User: The target is a plasmid stabilization system protein from the Microgenomates group.

Target sequence: MRITPSTQFDEDLENLSKKDNILLKRVIKTLSLLGENPRHPSLRLHKLIVEGVHSVSVTMKVRIIFRIRNNEAILLRIGNHDEVY

Starting binder: MRIATLITNYLQFFNFGDGYPINLDFLDDDDDDDDDDDEDNYEKLKKLMKKETKKRLEKMKDNPKYEEQRKAAKEFLKKLQ

The predicted pose of the binder on its target:
């Protein structure tokens, strides 16, 4: 599955990863799994209210919000659970 | 769109239908580098991905099964110059 970041996702990730290199590495692993199998149990995939929008877990607190269509995941946001819902 | 594009470009040539399993162990072998706070996370990640891509390219040489992955790896490295 192709993964395409939005400008907002890039901004979110840059802000979160400035002083947190561990988070950056976990994001890379999460995106690798998402591209291989979005249903991988460790991703904890959730379907959101907006049609075609989903979330997956990076850490206990941090999730990625993305849109799936035509075998492409468009990354919309990344951030704390409370901030991206 | 620097860091997210770097990540997604790297993952794209390994994860999407090429059959060669991606190896992220180089992320886990990261000892505490005594790198200064001045070094950009983008530049650190770029160096790691460049090194890993070159290592994988060597492992794939002369194997026609991975021809498309070799082409993608060379293209990725060319973009990182």
């Amino acid at each position: 599955m192709r993964i395409t970041p939005s400008t907002q996702f890039d901004e979110d990730l840059e802000n979160l990863s400035k002083k947190d290199n561990i988070l950056l590495k976990r994001v890379i692993k999460t995106l690798s799994l998402l591209g291989e199998n979005p249903r991988h149990p460790s991703l904890r995939l959730h379907k959101l209210i907006v049609e075609g929008v989903h979330s997956v877990s990076v850490t206990m607190k941090v999730r990625i919000i993305f849109r799936i269509r035509n075998n492409e995941a468009i990354l919309l946001r990344i951030g704390n659970h409370d901030e991206v819902y | 769109m620097r860091i997210a594009t770097l990540i997604t470009n790297y993952l794209q040539f390994f994860n999407f239908g090429d059959g060669y399993p991606i190896n992220l162990d180089f992320l886990d072998d990261d000892d505490d580098d005594d790198d200064d706070d001045d070094e950009d996370n983008y530049e650190k990640l770029k160096k790691l991905m460049k090194k890993e891509t070159k290592k994988r390219l060597e492992k794939m040489k002369d194997n026609p099964k991975y021809e498309e992955q070799r082409k993608a790896a060379k293209e990725f490295l060319k973009k990182l110059q």

All structures and outcomes here are model predictions, and none has been checked by experiment. What do R2Y, L11F and F16L do to the binder?

Expert: Predicted affinity falls, so the starting design remains the reference. The binder's Arg2 makes a backbone hydrogen bond with target Asp10, which Tyr2 only grazes. Phe11 keeps leucine's contacts with target Leu31 and Ser32 and adds Ile28, but binder Ile3 loses target Leu24. Position 16 has no lasting contact either way.

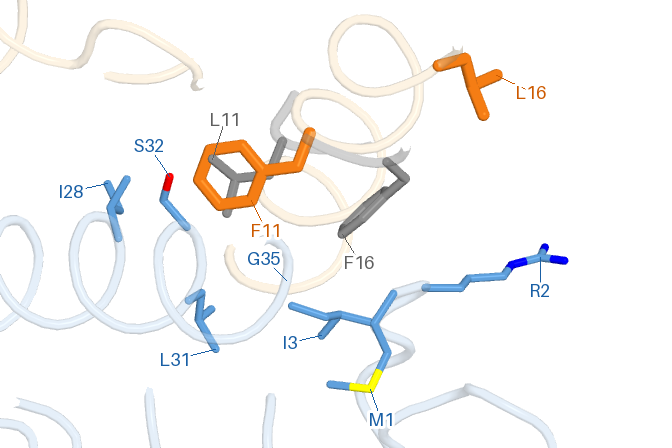
L11F and F16L near target Ile28, Leu31 and Ser32, with old side chains gray, new ones orange and target residues blue. The close-ups each come from a single predicted structure, whose polar contacts are dashed; a bond that most other predictions lack is treated as absent in the text.

User: Round 2 tries R2N, I7S and F16A. What happens?

Expert: The set is predicted to be very damaging. No reliable binding arrangement emerges, so new contacts cannot be read. In the reference, binder Ile7 rests against target Ile28, and a small polar serine may leave that greasy surface uncovered.

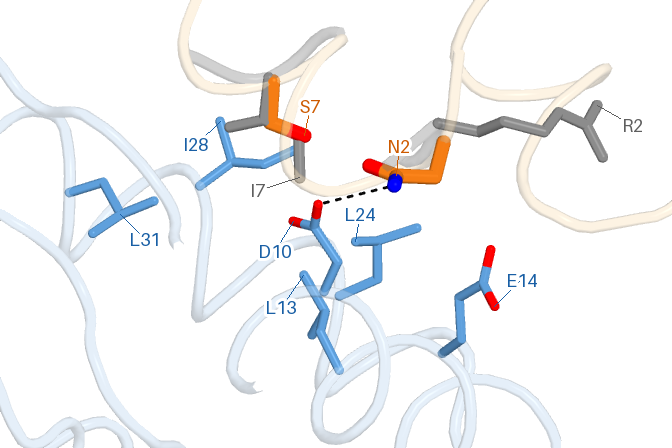
I7S and R2N with target Asp10, Leu13 and Ile28.

User: How about I3H, T5R, L24Q and L27W?

Expert: The modelled interaction gets much weaker, and the binder's placement becomes uncertain. Its Ile3 normally lies against target Leu13 and Leu24, while its Leu24 and Leu27 cover target Ile28. Polar or oversized replacements could disturb both hydrophobic patches.

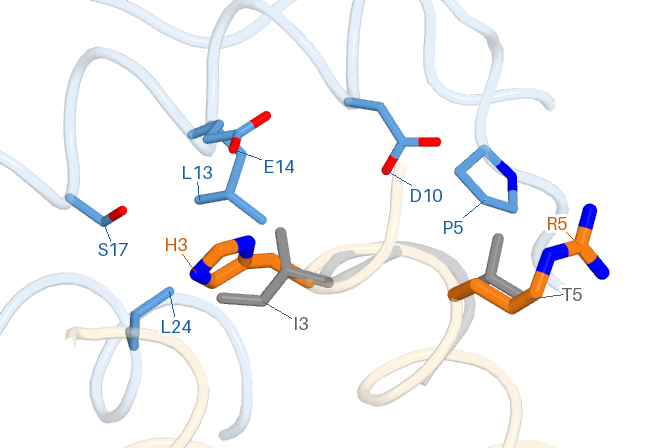
I3H and T5R with target Pro5, Asp10, Leu13 and Leu24.

User: And L11E, I22V, L24I and D30E?

Expert: Predicted affinity drops sharply, with no dependable complex. L11E is a plausible culprit, since it puts a charge where leucine meets target Leu31, but the milder mutations cannot be cleared.

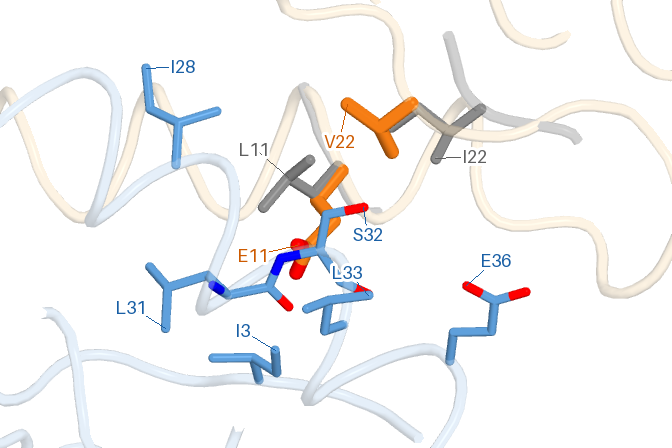
L11E and I22V with target Leu31, Ser32 and Glu36.

User: What comes of I3H, A4Y and N15H?

Expert: They are predicted to be severely damaging, and the model cannot settle on a placement. Binder Ala4 nestles against target Pro5, Phe9 and Asp10, where a tyrosine ring may not fit. His3 also makes a hydrophobic contact position more polar.

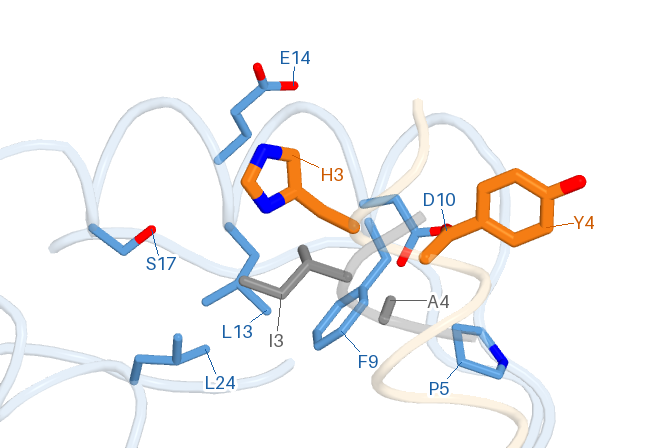
A4Y and I3H with target Pro5, Phe9, Asp10 and Leu13.

User: Round 6 brings A4R, L11F and D28N. How does it fare?

Expert: The modelled interaction becomes far weaker, without a trustworthy structure. Arginine could in principle pair with target Asp10, but it may be too long for alanine's place. D28N also removes the charge behind the binder's salt bridge to target Lys29.

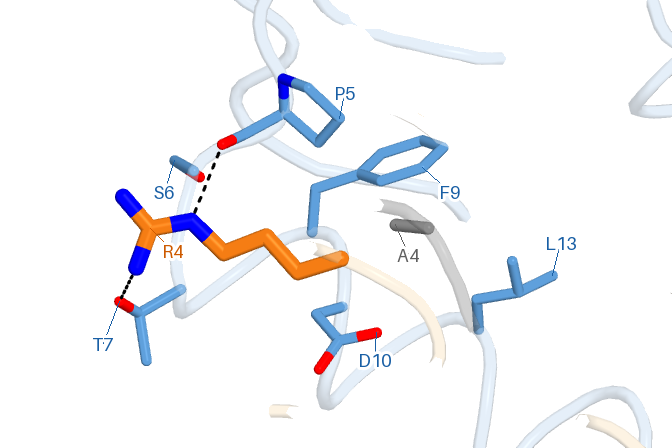
A4R with target Pro5, Phe9 and Asp10.

User: What about Q12N, F16G, D30L and N41Q?

Expert: Predicted affinity rises, and this design becomes the reference. Binder Gln12 only brushes target Arg2, whereas the shorter Asn12 sits against it and hydrogen-bonds to the backbone of target Ile3. Leu30 gives up aspartate's salt bridge to target Lys25, but lies against that lysine and Asn21, with a backbone hydrogen bond to the latter. Binder Asp31 takes over the salt bridge.

Gln41 keeps asparagine's bond to the backbone of target Ser17 and, presumably through its longer reach, adds bonds to Ser17 and Asn21. Gly16 stays clear of the target. No single mutation can be given the credit.

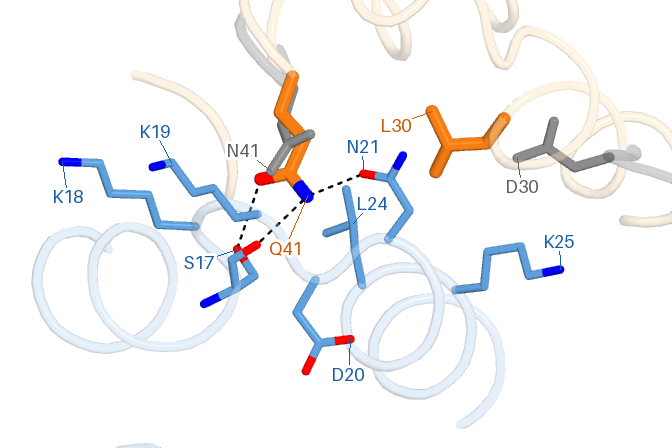
N41Q and D30L with target Ser17, Asn21, Leu24 and Lys25.

User: What is the effect of I3L, Y10F and L11V?

Expert: They are predicted to be tolerated, leaving affinity about level and the reference unchanged. Leu3 covers target Leu13, Glu14 and Leu24 as isoleucine does, Val11 still meets target Leu31 and Ser32, and position 10 stays off the interface. Leu3 gains a backbone bond to target Asp10 while binder Arg2 and Thr5 lose their bonds to it, so the changes may offset each other.

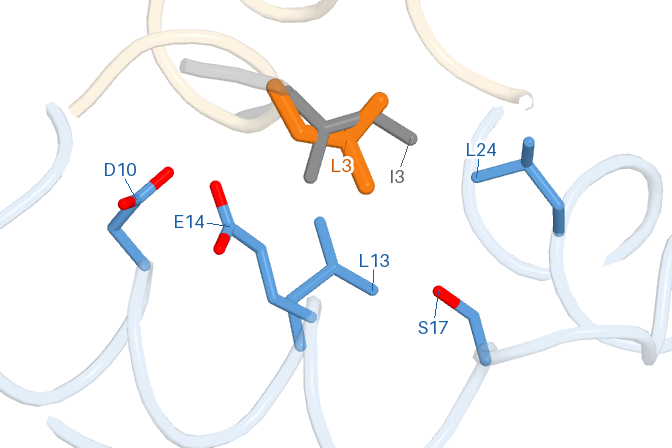
I3L with target Asp10, Leu13, Glu14 and Leu24.

User: Round 9 has L24D, L27I and Q41E. What is the result?

Expert: The modelled interaction weakens. Binder Asp24 loses leucine's hold on target Ile28 and hardly reaches Lys29, despite their opposite charges. Ile27 also lets go of target Ile28. Glu41 loses the hydrogen bonds to target Ser17 and Asn21, perhaps because a carboxylate cannot donate them as an amide can.

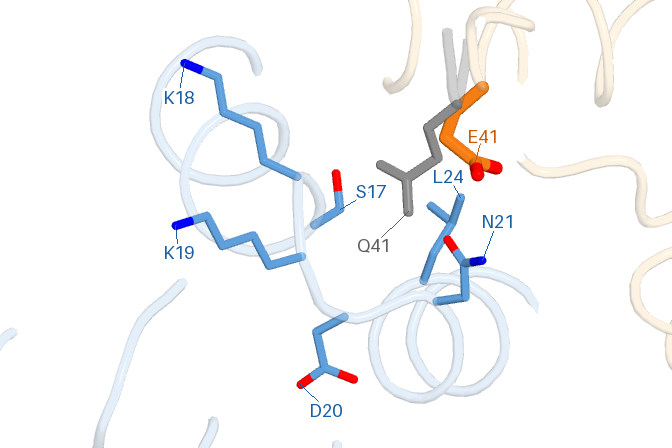
Q41E with target Ser17, Asn21 and Leu24.

User: How do A4H, L24F, L30M and D31Y do?

Expert: Predicted affinity falls steeply, and no credible complex forms. Histidine may crowd the binder against target Pro5 and Phe9, while Tyr31 cannot reproduce aspartate's salt bridge to target Lys25.

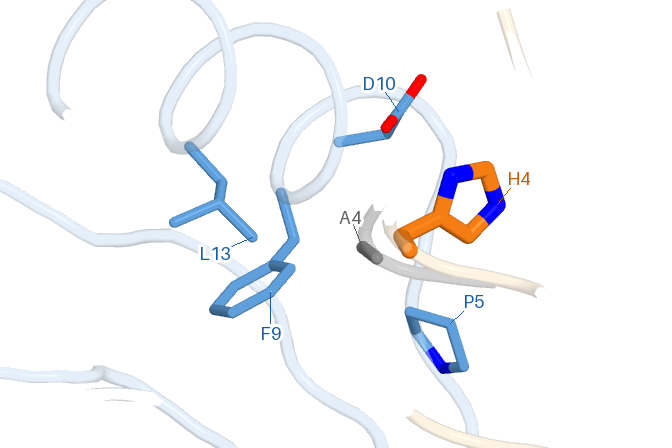
A4H with target Pro5, Phe9 and Asp10.

User: And R2S, N15T and R56I?

Expert: This combination is predicted to be advantageous and is carried forward. Ser2 gives up arginine's salt bridge to target Glu14 but sits against Asp10 and hydrogen-bonds to it; a short hydroxyl side chain may suit that carboxylate. Binder position 15 shifts from grazing target Ser32, Gly35 and Glu36 to grazing Met1 and Arg2, and position 56 is away from the interface. These contacts only partly explain the gain.

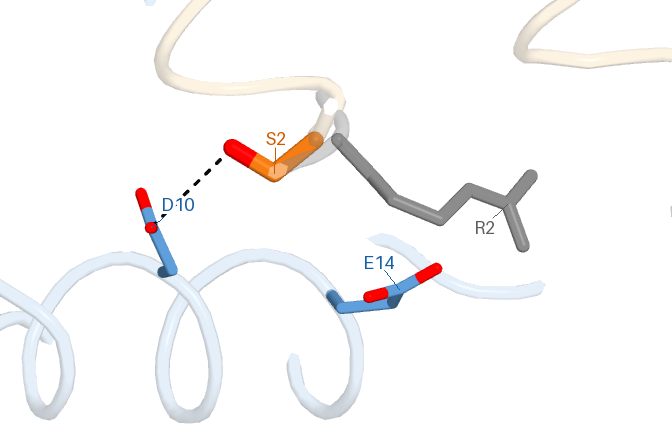
R2S with target Asp10 and Glu14.

User: Round 12 combines I7F, N12S and L24A. What follows?

Expert: A large fall in predicted affinity, with the binder's position unresolved. Its Ile7 and Leu24 both touch target Ile28, so phenylalanine might crowd that contact while alanine leaves a gap. Ser12 may be too short to reach the backbone of target Ile3.

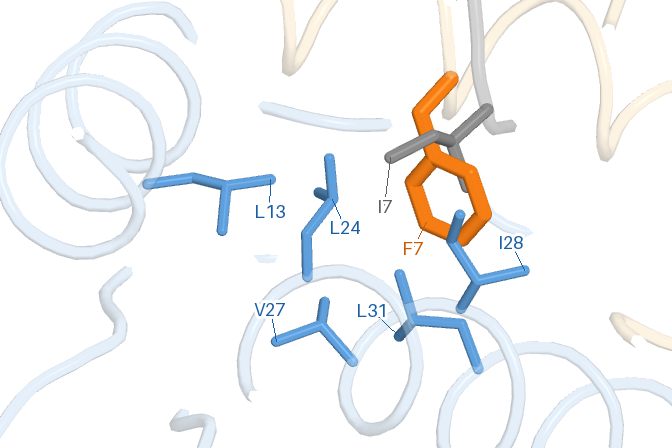
I7F with target Leu24, Ile28 and Leu31.

User: What do I3L, M60I and Q69M give?

Expert: The modelled interaction gets stronger, making this the new reference. Leu3 keeps target Leu13 and Leu24 and adds Glu14, which isoleucine no longer contacts after round 11. Binder Thr15 settles against target Met1, though binder Asp28 loses a salt bridge to target Lys25. Positions 60 and 69 lie off the interface but could act through the fold, so Leu3's share is uncertain.

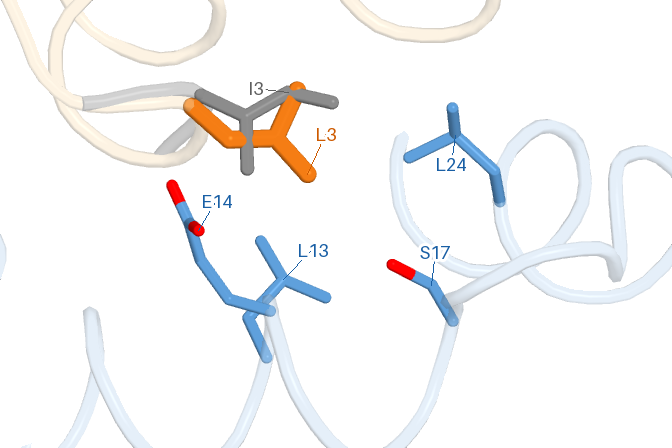
I3L with target Leu13, Glu14 and Leu24.

User: What about A4M, N12F, L27I and D28L?

Expert: Together they are predicted to be highly damaging, leaving no reliable placement. Even flexible methionine may be too large beside target Pro5 and Phe9, and the side chain of Phe12 cannot hydrogen-bond to the backbone of target Ile3.

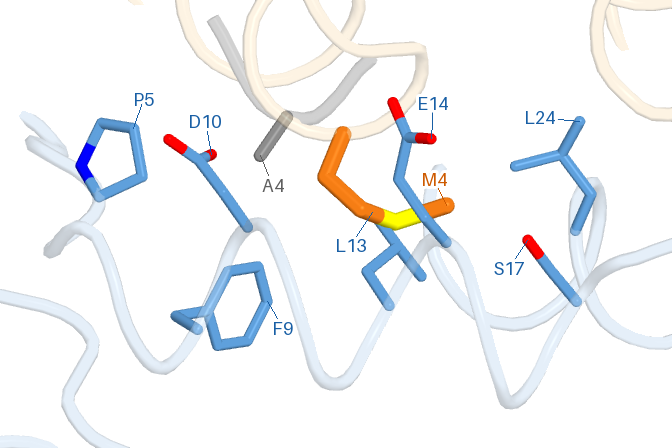
A4M laid onto the earlier design's pose, with target Pro5, Phe9 and Asp10.

User: Round 15 makes N12H, L27F and L45P. How does that go?

Expert: Predicted affinity falls a long way. His12 preserves asparagine's contacts with target Arg2 and Ile3, so the cause probably lies elsewhere. Phe27 keeps target Ile28 but loses Lys25. Pro45 moves from target Ile28 to Leu24, which binder Gln41 stops packing against. Proline lacks a backbone NH and may distort the binder's third helix.

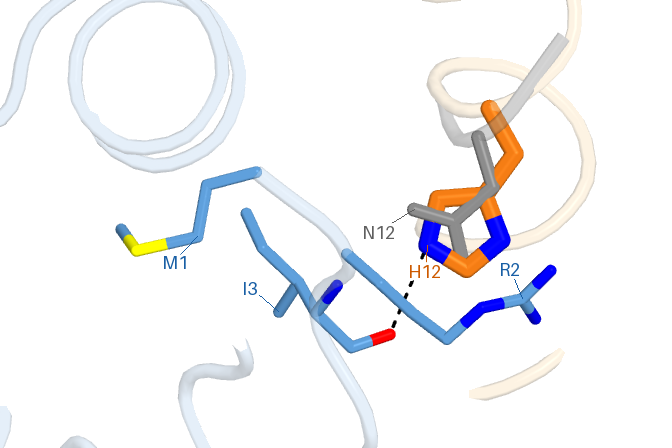
N12H with target Met1, Arg2 and Ile3.

User: And L11V, F13I and D40T?

Expert: Predicted affinity goes up, and these mutations join the reference. Val11 retains target Leu31 and Ser32, and positions 13 and 40 make no lasting contact. The gains appear elsewhere: binder Thr15 meets target Gly35, binder Asp31 hydrogen-bonds to target Asn21, and binder Met49 reaches target Ile28. The binder may seat slightly differently, but valine's part is unclear, as round 8 includes it with no net gain.

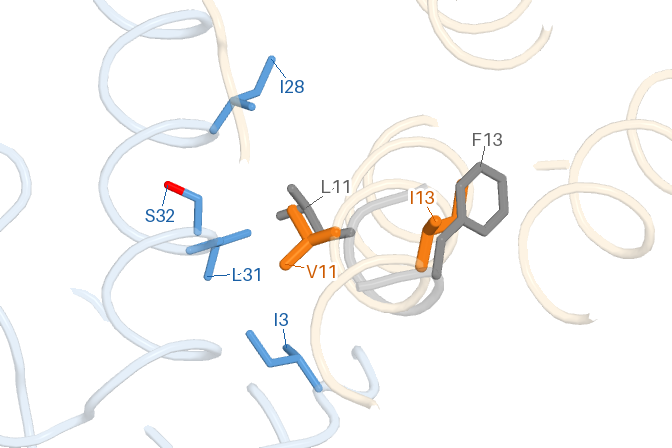
L11V and F13I with target Ile28, Leu31 and Ser32.

User: What happens with L3F, L30T, D31E and M49Y?

Expert: The modelled interaction is much weaker. Phe3 loses target Leu13, Thr30 loses target Asn21, and Tyr49 only skims target Ile28. Glu31 keeps aspartate's charge yet loses its bonds to target Asn21 and Lys25, suggesting that geometry matters as well as charge.

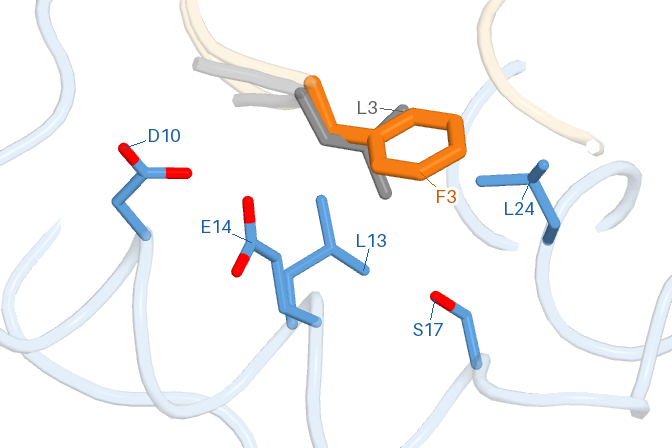
L3F with target Leu13, Glu14 and Leu24.

User: How about L3I, G16P and M49I?

Expert: These are predicted to be damaging. Ile3 only skims target Leu13, Glu14 and Leu24, and Ile49 loses target Ile28, possibly lacking methionine's reach. Pro16 grazes target Met1 and Gly35, while neighboring binder Thr15 trades target Met1 for Ser32 and Glu36. Isoleucine makes good contact at position 3 in earlier designs, so a stiffened loop at Pro16 may share the blame.

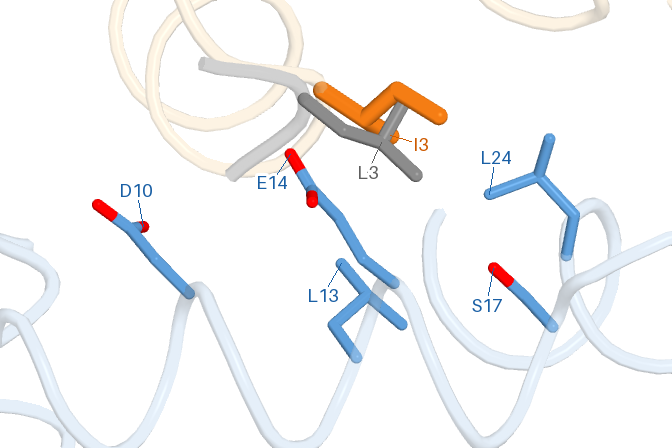
L3I with target Leu13, Glu14 and Leu24.

User: Round 19 tries L27F, Q41V and M49K. What is the outcome?

Expert: Predicted affinity drops markedly. Val41 still touches target Leu24 but lacks the amide that bonds to Ser17 and Asn21. Phe27 trades target Lys25 for Ser32. Charged Lys49 scarcely meets target Ile28, and binder Leu24 loses that residue too.

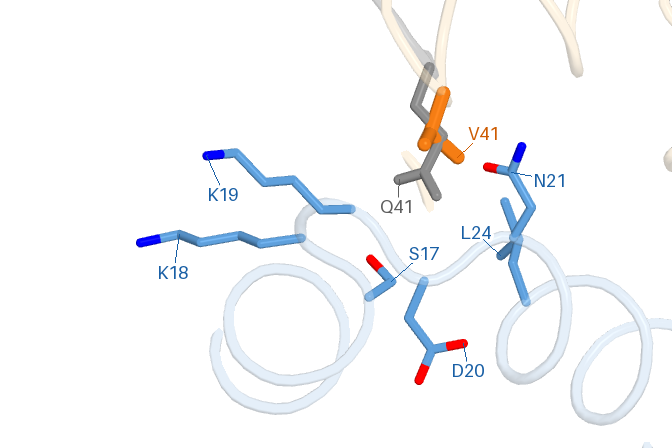
Q41V with target Ser17, Asn21 and Leu24.

User: Which design comes out best, and what does this target want?

Expert: The round 16 design, whose predicted affinity is far above the starting binder's and whose modelled interface is confident. It carries R2S, I3L, L11V, Q12N, F13I, N15T, F16G, D30L, D40T, N41Q, R56I, M60I and Q69M.

Final binder: MSLATLITNYVNIFTGGDGYPINLDFLDDLDDDDDDDDETQYEKLKKLMKKETKKILEKIKDNPKYEEMRKAAKEFLKKLQ

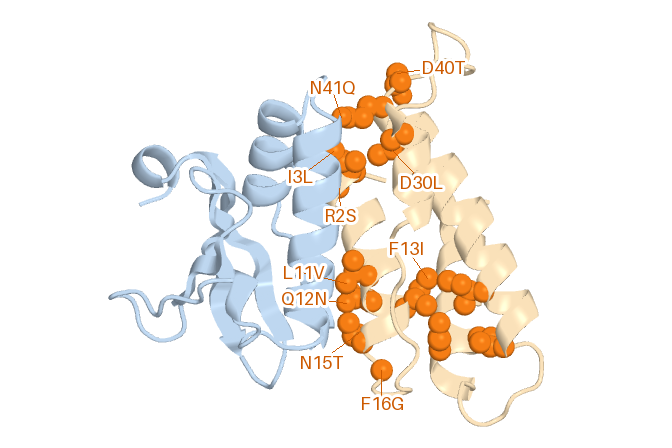
The whole final complex, with the target pale blue, the binder pale orange and side chains that differ from the start as orange spheres.

The predictions favor nonpolar, nonaromatic side chains over the target's hydrophobic face. Binder Ile7, Leu24, Leu27, Leu45 and Met49 surround target Ile28. Binder Leu3 covers target Leu13 and Leu24, valine or leucine at position 11 meets target Leu31, and the small binder Ala4 fits against target Pro5 and Phe9.

Around that core, they favor well-placed polar groups: binder Ser2 for target Asp10, Asn12 for the backbone of target Ile3, Asp31 for target Asn21 and Lys25, and Gln41 for target Ser17 and Asn21, with binder Leu30 also resting on that asparagine.

Because the mutations come in groups, the cautions are inferences. The predictions argue against anything larger than alanine at binder position 4, charges or aromatic rings at the hydrophobic contacts, proline at position 45, and losing the amide at position 41.